Shaping a nanobody against a DUF3168 protein

The starting design is a 125-residue nanobody that sits against several strands and nearby loops of its target, a DUF3168 domain-containing protein from Mycoplasmatota. Every structure and outcome here is computed, and none comes from measurement.

Target: MGTKERLTYVYGLLNQVLPGHVHYALYVTDNAEPPFIVYQELSKNPKIYADDSYLVKQVTIQITLVTKTKDTTIESSLEEVLQNAGIDFRMISEYSVIDTGIYRVYEIKMEEIKNEQ

Starting nanobody: QVQLVESGGGSVQAGGSLRLSCAASGQISSLAPMGWFRQAPGKEREGVAALIVDVGRRYYADSVKGRFTVSLDNAKNTVYLQMNSLKPEDTALYYCAAPSFSSSITFSEESFSYWGQGTQVTVSA

Folding the sequences together gives this model.
Amino acid sequence: MGTKERLTYVYGLLNQVLPGHVHYALYVTDNAEPPFIVYQELSKNPKIYADDSYLVKQVTIQITLVTKTKDTTIESSLEEVLQNAGIDFRMISEYSVIDTGIYRVYEIKMEEIKNEQ
Amino acid sequence: QVQLVESGGGSVQAGGSLRLSCAASGQISSLAPMGWFRQAPGKEREGVAALIVDVGRRYYADSVKGRFTVSLDNAKNTVYLQMNSLKPEDTALYYCAAPSFSSSITFSEESFSYWGQGTQVTVSA
């Protein structure tokens, strides 16, 4: 699965949680009102090697959920969608910014097999 | 261990423009808000603008809204402050800042633990 297909797939999953309120990081505007989700691909790292080449890369994607107040219903929906898709995830931070919302940051790991590129 | 270096300060006539840069280095696992602050002689340091890097959202003090723009270059790990329509009242030492990791962040000096050395902006009438 190449980058375009992967990002489209992840968009589709996140769009189940907040239909119409999912953005890739470069497209978030100053006027987006919570709740919304932002995602972006951070890295591709070789995981398994053979003869100085890789067989599997690990892809890291950051997902940030923004809510006006703490909303465990949306959080659970997001986590359930990821779990049902078999995607490894973890919450890496959660912070509030006064008068702007609560920012819950997840990191997900996906694998890219060399022959699928 | 975050290090911040400002650049781009200088002298300009009222109505002019300057662009400040803040290069960040060190280990950052999640980018919380990065902020721009300024301190005029004899005054307290005040917040000017902020960027919530994880989502690209920007905030401005009322005194600079419409004139200043903050932006990010992810590839260079650099935050910019574009300052247009400068006024003599904008004369100050400008700092970029990053918070220590915490669960609650305000855009006040108390939320920020990492500071650059500052870059001087002087606006003449």
């Amino acid at each position: 699965m190449g980058t375009k297909e992967r990002l489209t797939y992840v968009y589709g999953l996140l769009n189940q949680v907040l239909p119409g309120h999912v953005h890739y990081a470069l497209y978030v505007t100053d006027n987006a009102e919570p709740p919304f989700i932002v995602y972006q691909e951070l890295s591709k790292n070789p995981k398994i090697y053979a003869d100085d080449s890789y067989l599997v890369k690990q892809v890291t994607i950051q997902i940030t959920l923004v809510t006006k107040t703490k909303d465990t219903t949306i959080e659970s929906s997001l986590e359930e969608v990821l779990q049902n898709a078999g995607i490894d995830f973890r919450m890496i931070s959660e912070y509030s910014v006064i008068d702007t919302g609560i920012y819950r940051v997840y990191e997900i790991k996906m694998e890219e097999i060399k022959n699928e590129q | 261990q975050v290090q911040l270096v400002e650049s781009g300060g200088g002298s300009v006539q009222a109505g002019g423009s300057l662009r400040l840069s803040c290069a960040a280095s060190g280990q950052i696992s999640s980018l919380a808000p990065m902020g721009w602050f300024r301190q005029a002689p004899g005054k307290e340091r005040e917040g000017v603008a902020a960027l919530i890097v994880d989502v690209g959202r920007r905030y401005y003090a009322d005194s600079v809204k419409g004139r200043f723009t903050v932006s990010l270059d992810n590839a260079k790990n650099t935050v910019y402050l574009q300052m247009n329509s400068l006024k003599p009242e904008d004369t100050a030492l400008y700092y970029c800042a990053a918070p220590s990791f915490s669960s609650s962040i305000t855009f006040s000096e108390e939320s920020f633990s990492y500071w650059g050395q500052g870059t001087q902006v002087t606006v003449s009438a």

Numbering runs sequentially along each chain, without an antibody scheme. In the binder's CDR2 loop, I52 and V55 rest against target Y103, while R58 forms a salt bridge with target D30. CDR3 runs alongside target residues 95 to 98, pairing backbone with backbone. Each step mutates the reference, meaning the best binder design so far.

Q: Does S103T reduce the binder's predicted affinity for the target?

A: Yes, it reduces it. Binder S103 uses its backbone to hydrogen-bond with target S96, whereas the variant has no reliable placement. Threonine branches right beside the backbone, which may disturb that pairing. The reference stays.

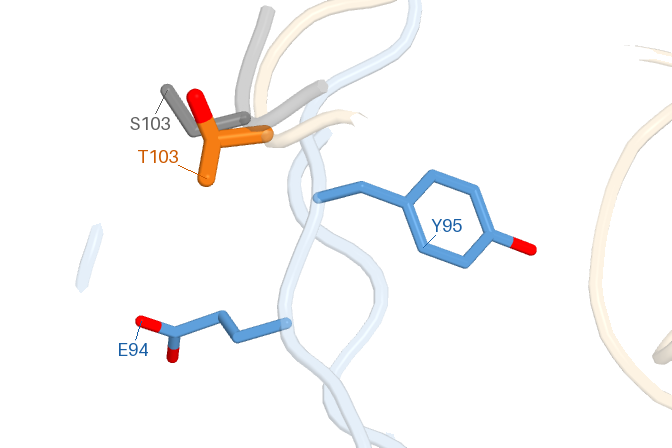
S103T near target E94 and Y95, with the old side chain gray, the new one orange and target residues blue. The close-ups each come from a single predicted structure, whose polar contacts are dashed; the text follows the consensus of the predictions, so the two can differ.

Q: Does the I105L variant enhance predicted binding?

A: No, it reduces it. Binder I105 lies against target Y95 and pairs with the backbone of target S96 and I98. With leucine, no dependable complex emerges. Both side chains are hydrophobic and equal in size, so shape probably matters here. I105 is kept.

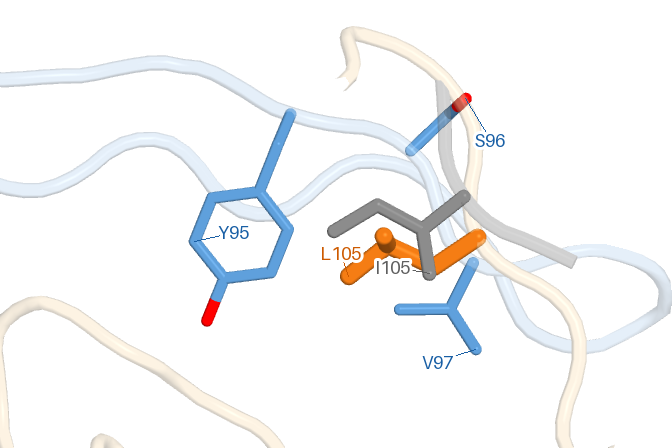
I105L beside target Y95, S96 and V97.

Q: Is R57F a gain or a loss for binding?

A: A predicted loss, so it is dropped. Binder R57 hydrogen-bonds to the backbone of target A32 and leans on target F36. The variant's position is uncertain, but phenylalanine's ring cannot donate that bond, a plausible cause.

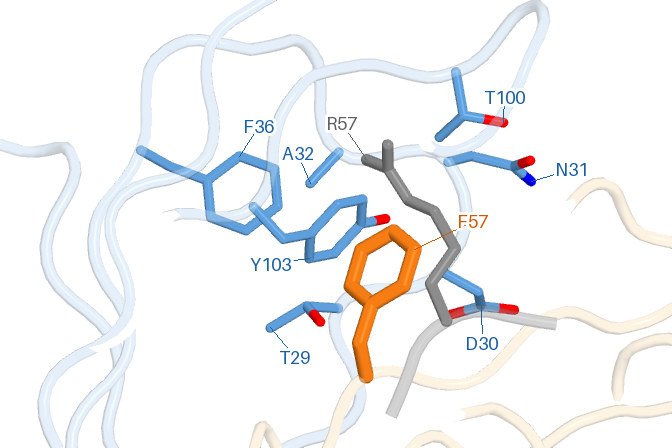
R57F with target D30, A32 and F36.

Q: Do I105T and F107I together reduce predicted affinity?

A: Yes, they reduce it. Binder I105 and F107 cover target Y95 and V97 respectively, and the variant finds no convincing fit. A more polar residue at one position and a smaller one at the other may thin this hydrophobic cover, though their effects cannot be separated. Neither is kept.

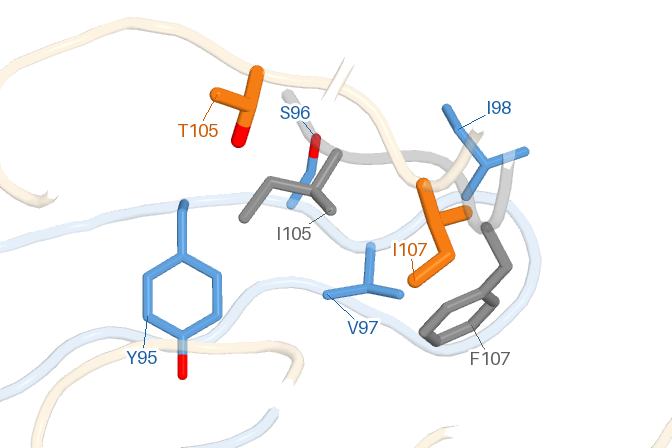
I105T and F107I laid onto the earlier design's pose, beside target Y95, S96, V97 and I98.

Q: Does the variant with D54A, G56N and S104E enhance binding?

A: Yes, it enhances predicted binding and becomes the reference. Binder D54 hydrogen-bonds to target Q62 and Y95, while A54 instead rests on target T64. Binder G56 grazes target D30, and N56 only brushes target A25 and V28. Binder E104 keeps serine's hydrogen bond to target S96 and adds packing along target S96, V97 and I98.

Elsewhere, binder P33 and F101 meet target Y95 and binder R57 bonds to the backbone of target D30, while binder S103 loses its bonds to target S96. Broader packing, or no longer burying an aspartate, may help, but no single mutation can take the credit.

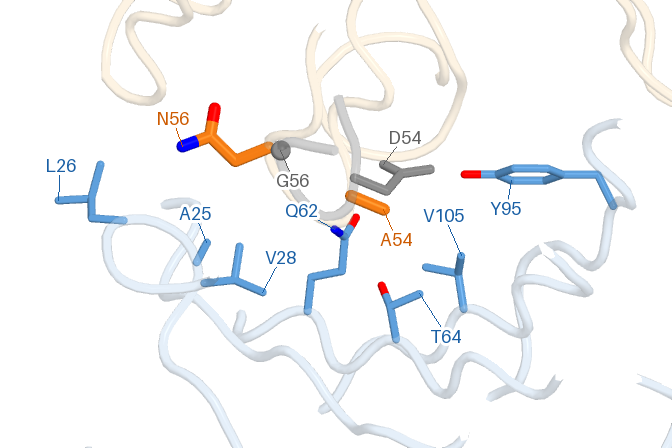
D54A and G56N with target A25, V28, Q62, T64 and Y95.

Q: Is L31K with N56D a gain or a loss for binding?

A: A large predicted loss, and the reference stands. Binder L31 nestles against target Q62 and I92, its backbone bonding to target Y95, while binder N56 skims target A25 and V28. The variant cannot be placed with confidence. Both mutations introduce charges, which may be costly to shield from water.

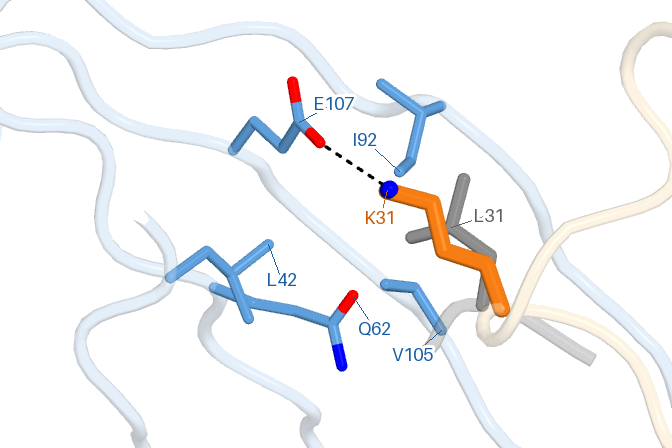
L31K among target L42, Q62, I92 and V105.

Q: Do R57K and S103L reduce predicted affinity?

A: Yes, sharply, so both are discarded. Binder R57 bonds to the backbone of target D30 and A32, whereas binder S103 now hardly reaches target S96. No clear binding mode appears for the variant. Lysine keeps the charge but lacks arginine's broad hydrogen-bonding head, which may matter, although the leucine could also contribute.

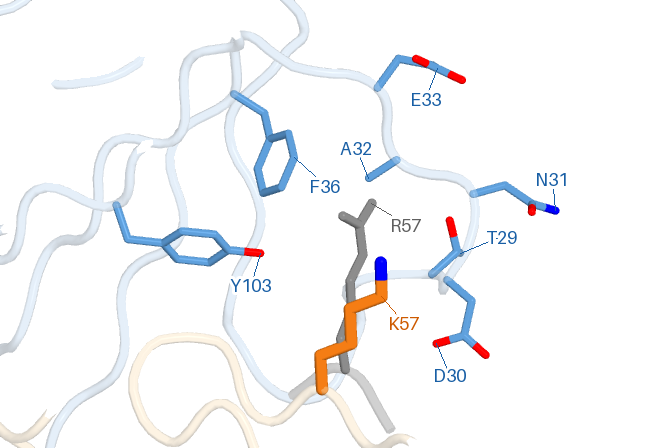
R57K near target D30, A32 and F36.

Q: Does combining L31R and R57E enhance binding?

A: No, predicted binding falls steeply, and neither is retained. The reference sets binder L31 against target Q62 and I92, and binder R57 against target D30 and F36. The variant's arrangement is unresolved. Arginine may suit leucine's niche poorly, and glutamate could repel target D30 while offering no donor to the loop's backbone.

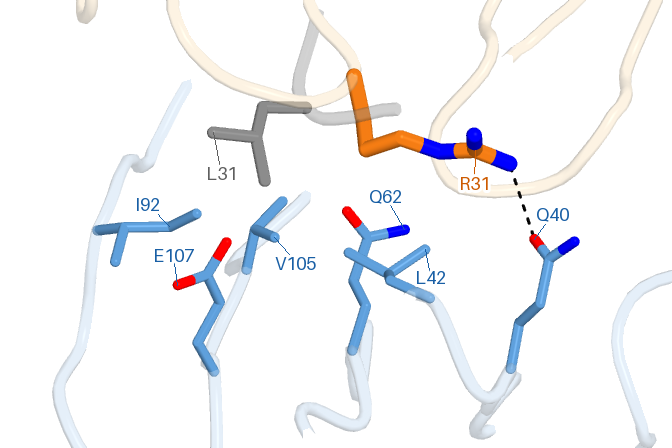
L31R with target L42, Q62, I92 and E107.

Q: Are R57V, Y59F and I105L together a gain or a loss?

A: A large loss in predicted binding, leaving the reference unchanged. No trustworthy complex emerges. Valine cannot reproduce binder R57's side-chain bonds to the target loop, and I105L has already fared poorly alone. Binder Y59 only grazes target T100, so the contacts say little about removing its hydroxyl.

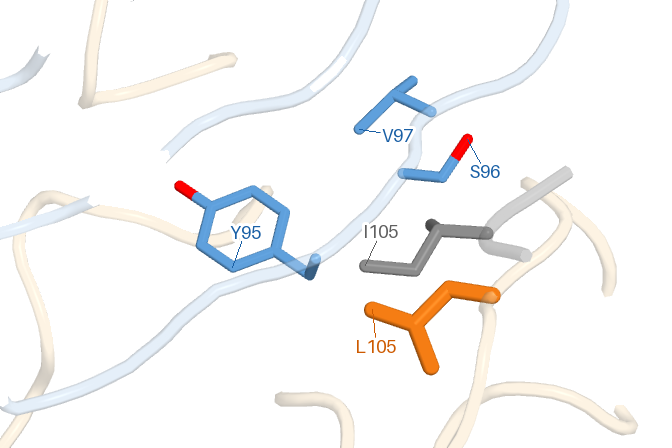
I105L laid onto the earlier design's pose, near target Y95, S96 and V97.

Q: Do A54L and R57F reduce predicted affinity?

A: Yes, greatly, and both are dropped. Binder A54 fits against target T64, and binder R57 holds the backbone of target D30 and A32. The variant lacks a reliable orientation. Leucine may crowd alanine's space, but R57F is unfavorable alone in the starting design, so the cost of A54L remains unknown.

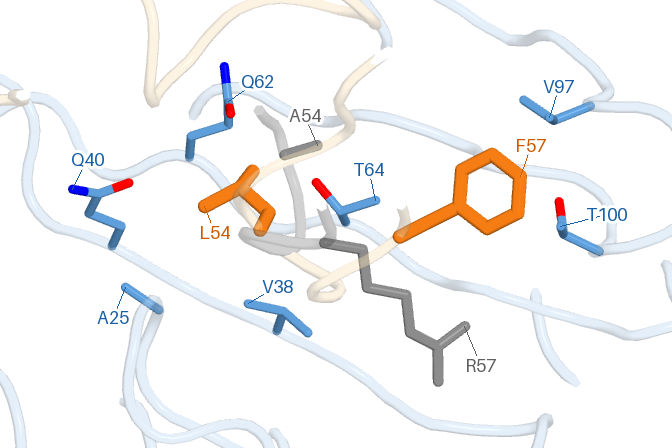
R57F and A54L with target A25, V38, Q40, Q62 and T64.

Q: Does the P33I variant enhance binding?

A: Yes, it greatly enhances predicted binding and becomes the reference. In CDR1, P33 touches target Y95, whereas I33 lies against target V97. Binder S29 now meets target L42, the backbone of binder V55 bonds to target T29, and binder N56 bonds to the backbone of target A25. Binder F101 lets go of target Y95, and binder E104 of target S96. Such scattered changes suggest that removing proline's rigid ring lets the loops settle differently.

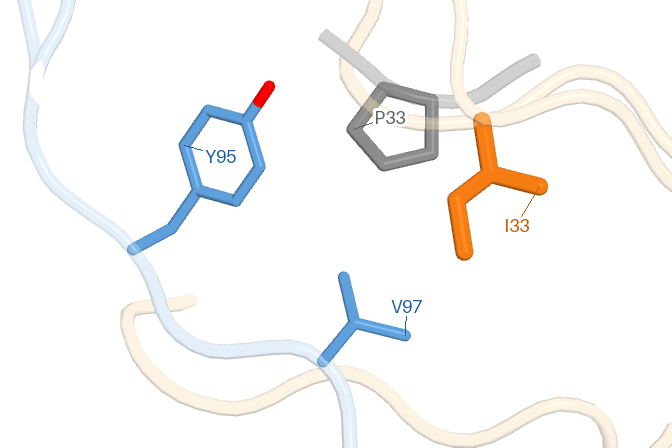
P33I beside target Y95 and V97.

Q: Is the combination of S30G, N56L and R57V a gain or a loss?

A: A large predicted loss, so the reference holds. Binder N56 bonds to the backbone of target A25 and T29, while L56 merely rests on target A25. Binder R57 bonds to the backbone of target T29, D30 and A32, while V57 scarcely reaches that loop. Binder position 30 has no steady contact either way, and binder S29, V55 and R58 each lose contacts. Hydrophobic side chains seem a poor substitute for this polar network.

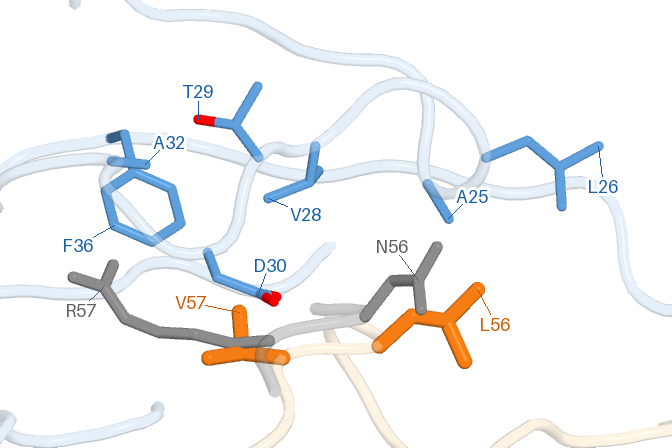
N56L and R57V with target A25, V28, T29, D30 and A32.

Q: Do V55T, R57H and R58K reduce predicted affinity?

A: Yes, by a wide margin, and none is kept. Binder V55 sits among target F36, V38, T64 and Y103, while binder R57 and R58 grip the loop around target D30. The variant has no dependable placement. A hydroxyl in a largely hydrophobic patch could hurt, as could the shorter reach of histidine and lysine.

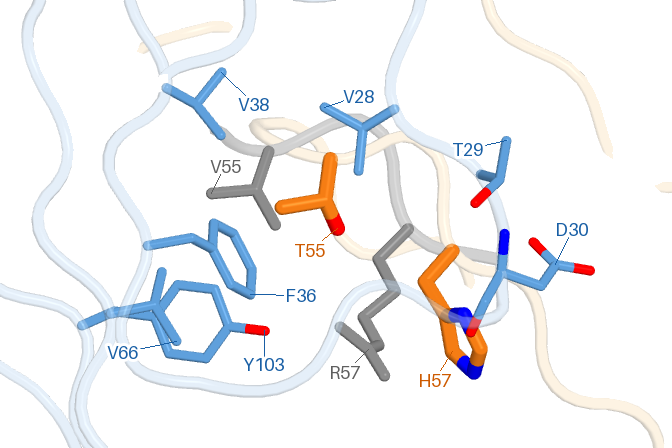
V55T and R57H near target D30, F36, V38 and Y103.

Q: Does the S103H variant enhance binding?

A: No, predicted binding is about the same, and S103 stays. In this reference, binder S103 again pairs with target S96, and H103 makes the same backbone bonds. That probably explains the tolerance, and suggests that threonine's earlier cost reflects branching more than size.

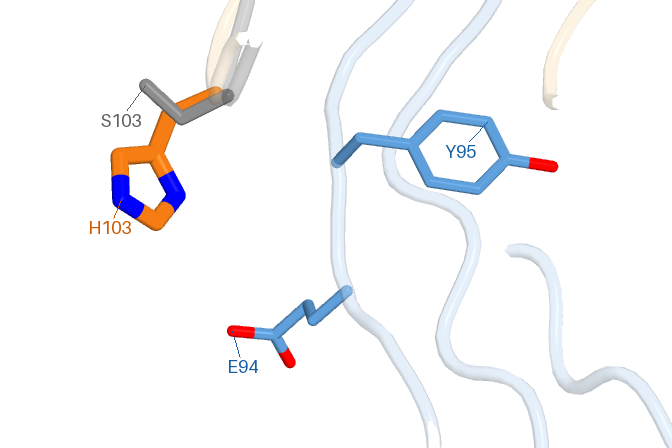
S103H beside target E94 and Y95.

Q: Is S29D with I52V a gain or a loss for binding?

A: A large predicted loss, so neither carries forward. Binder S29 touches target L42, but D29 makes no lasting contact. Binder I52 spans target V97 and Y103, while the shorter V52 reaches only the latter. Binder N56 also loses its bond to target A25. Either a charge beside leucine or the trimmed hydrophobic contact could be responsible.

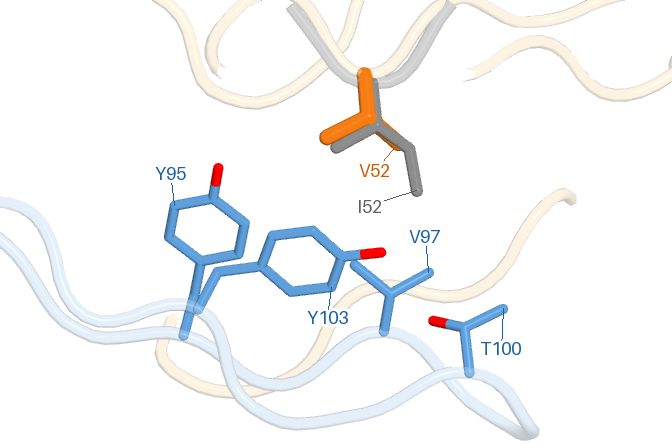
I52V with target Y95, V97, T100 and Y103.

Q: Do I33V and F101P reduce predicted affinity?

A: No, they raise it, and this variant becomes the reference. Binder V33 only brushes target V97, where I33 packs against it, and neither F101 nor P101 in CDR3 steadily touches the target. Binder N56 gains a bond to the backbone of target L26. The mutated residues' own contacts do not explain the gain, so an indirect effect on loop shape is possible.

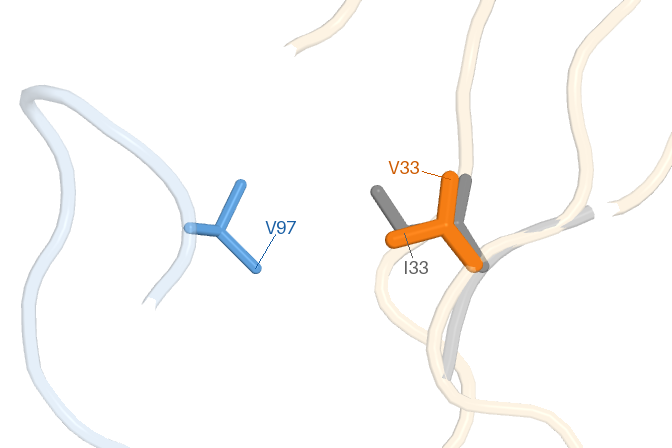
I33V beside target V97.

This last reference is the best design overall. It carries P33V, D54A, G56N, F101P and S104E, has a confidently modelled interface, and is predicted to bind far better than the start.

Final nanobody: QVQLVESGGGSVQAGGSLRLSCAASGQISSLAVMGWFRQAPGKEREGVAALIVAVNRRYYADSVKGRFTVSLDNAKNTVYLQMNSLKPEDTALYYCAAPSPSSEITFSEESFSYWGQGTQVTVSA

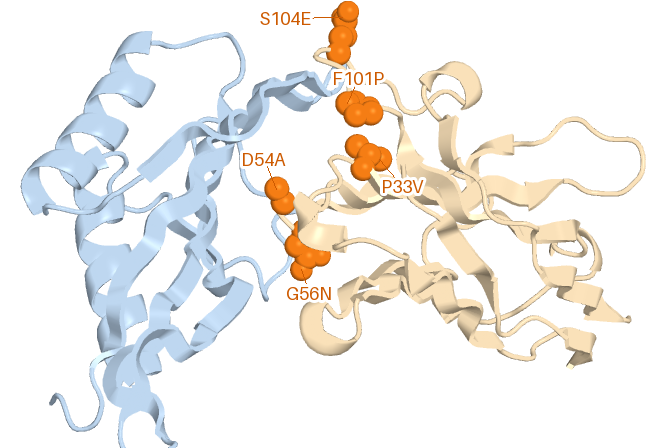
The whole final complex, with the target pale blue, the binder pale orange and side chains that differ from the start as orange spheres.

The predictions favor a binder whose CDR2 combines polar and hydrophobic contacts. Against the target loop from A25 to A32, they favor binder N56 and R57 for hydrogen bonds to the backbone, with binder R58 pairing with target D30. Around target Y103, they favor the hydrophobic binder residues I52 and V55, with a small A54 on target T64.

In CDR3, the favored design pairs the backbone of binder positions 103 and 105 with target S96. Serine or histidine serves at 103, while binder I105 covers target Y95, binder E104 meets target I98, and binder F107 covers target V97. In CDR1, isoleucine or valine is preferred to proline at 33, although V33, like A54, N56, P101 and E104, is supported only in combination.

The predictions disfavor threonine at binder position 103, leucine at 105 and replacing R57, since every variant lacking that arginine fares worse. More tentatively, because these mutations come in groups, they argue against new charges at binder positions 29, 31 and 56, leucine at 56, a polar residue at 55 and a shorter side chain at 52.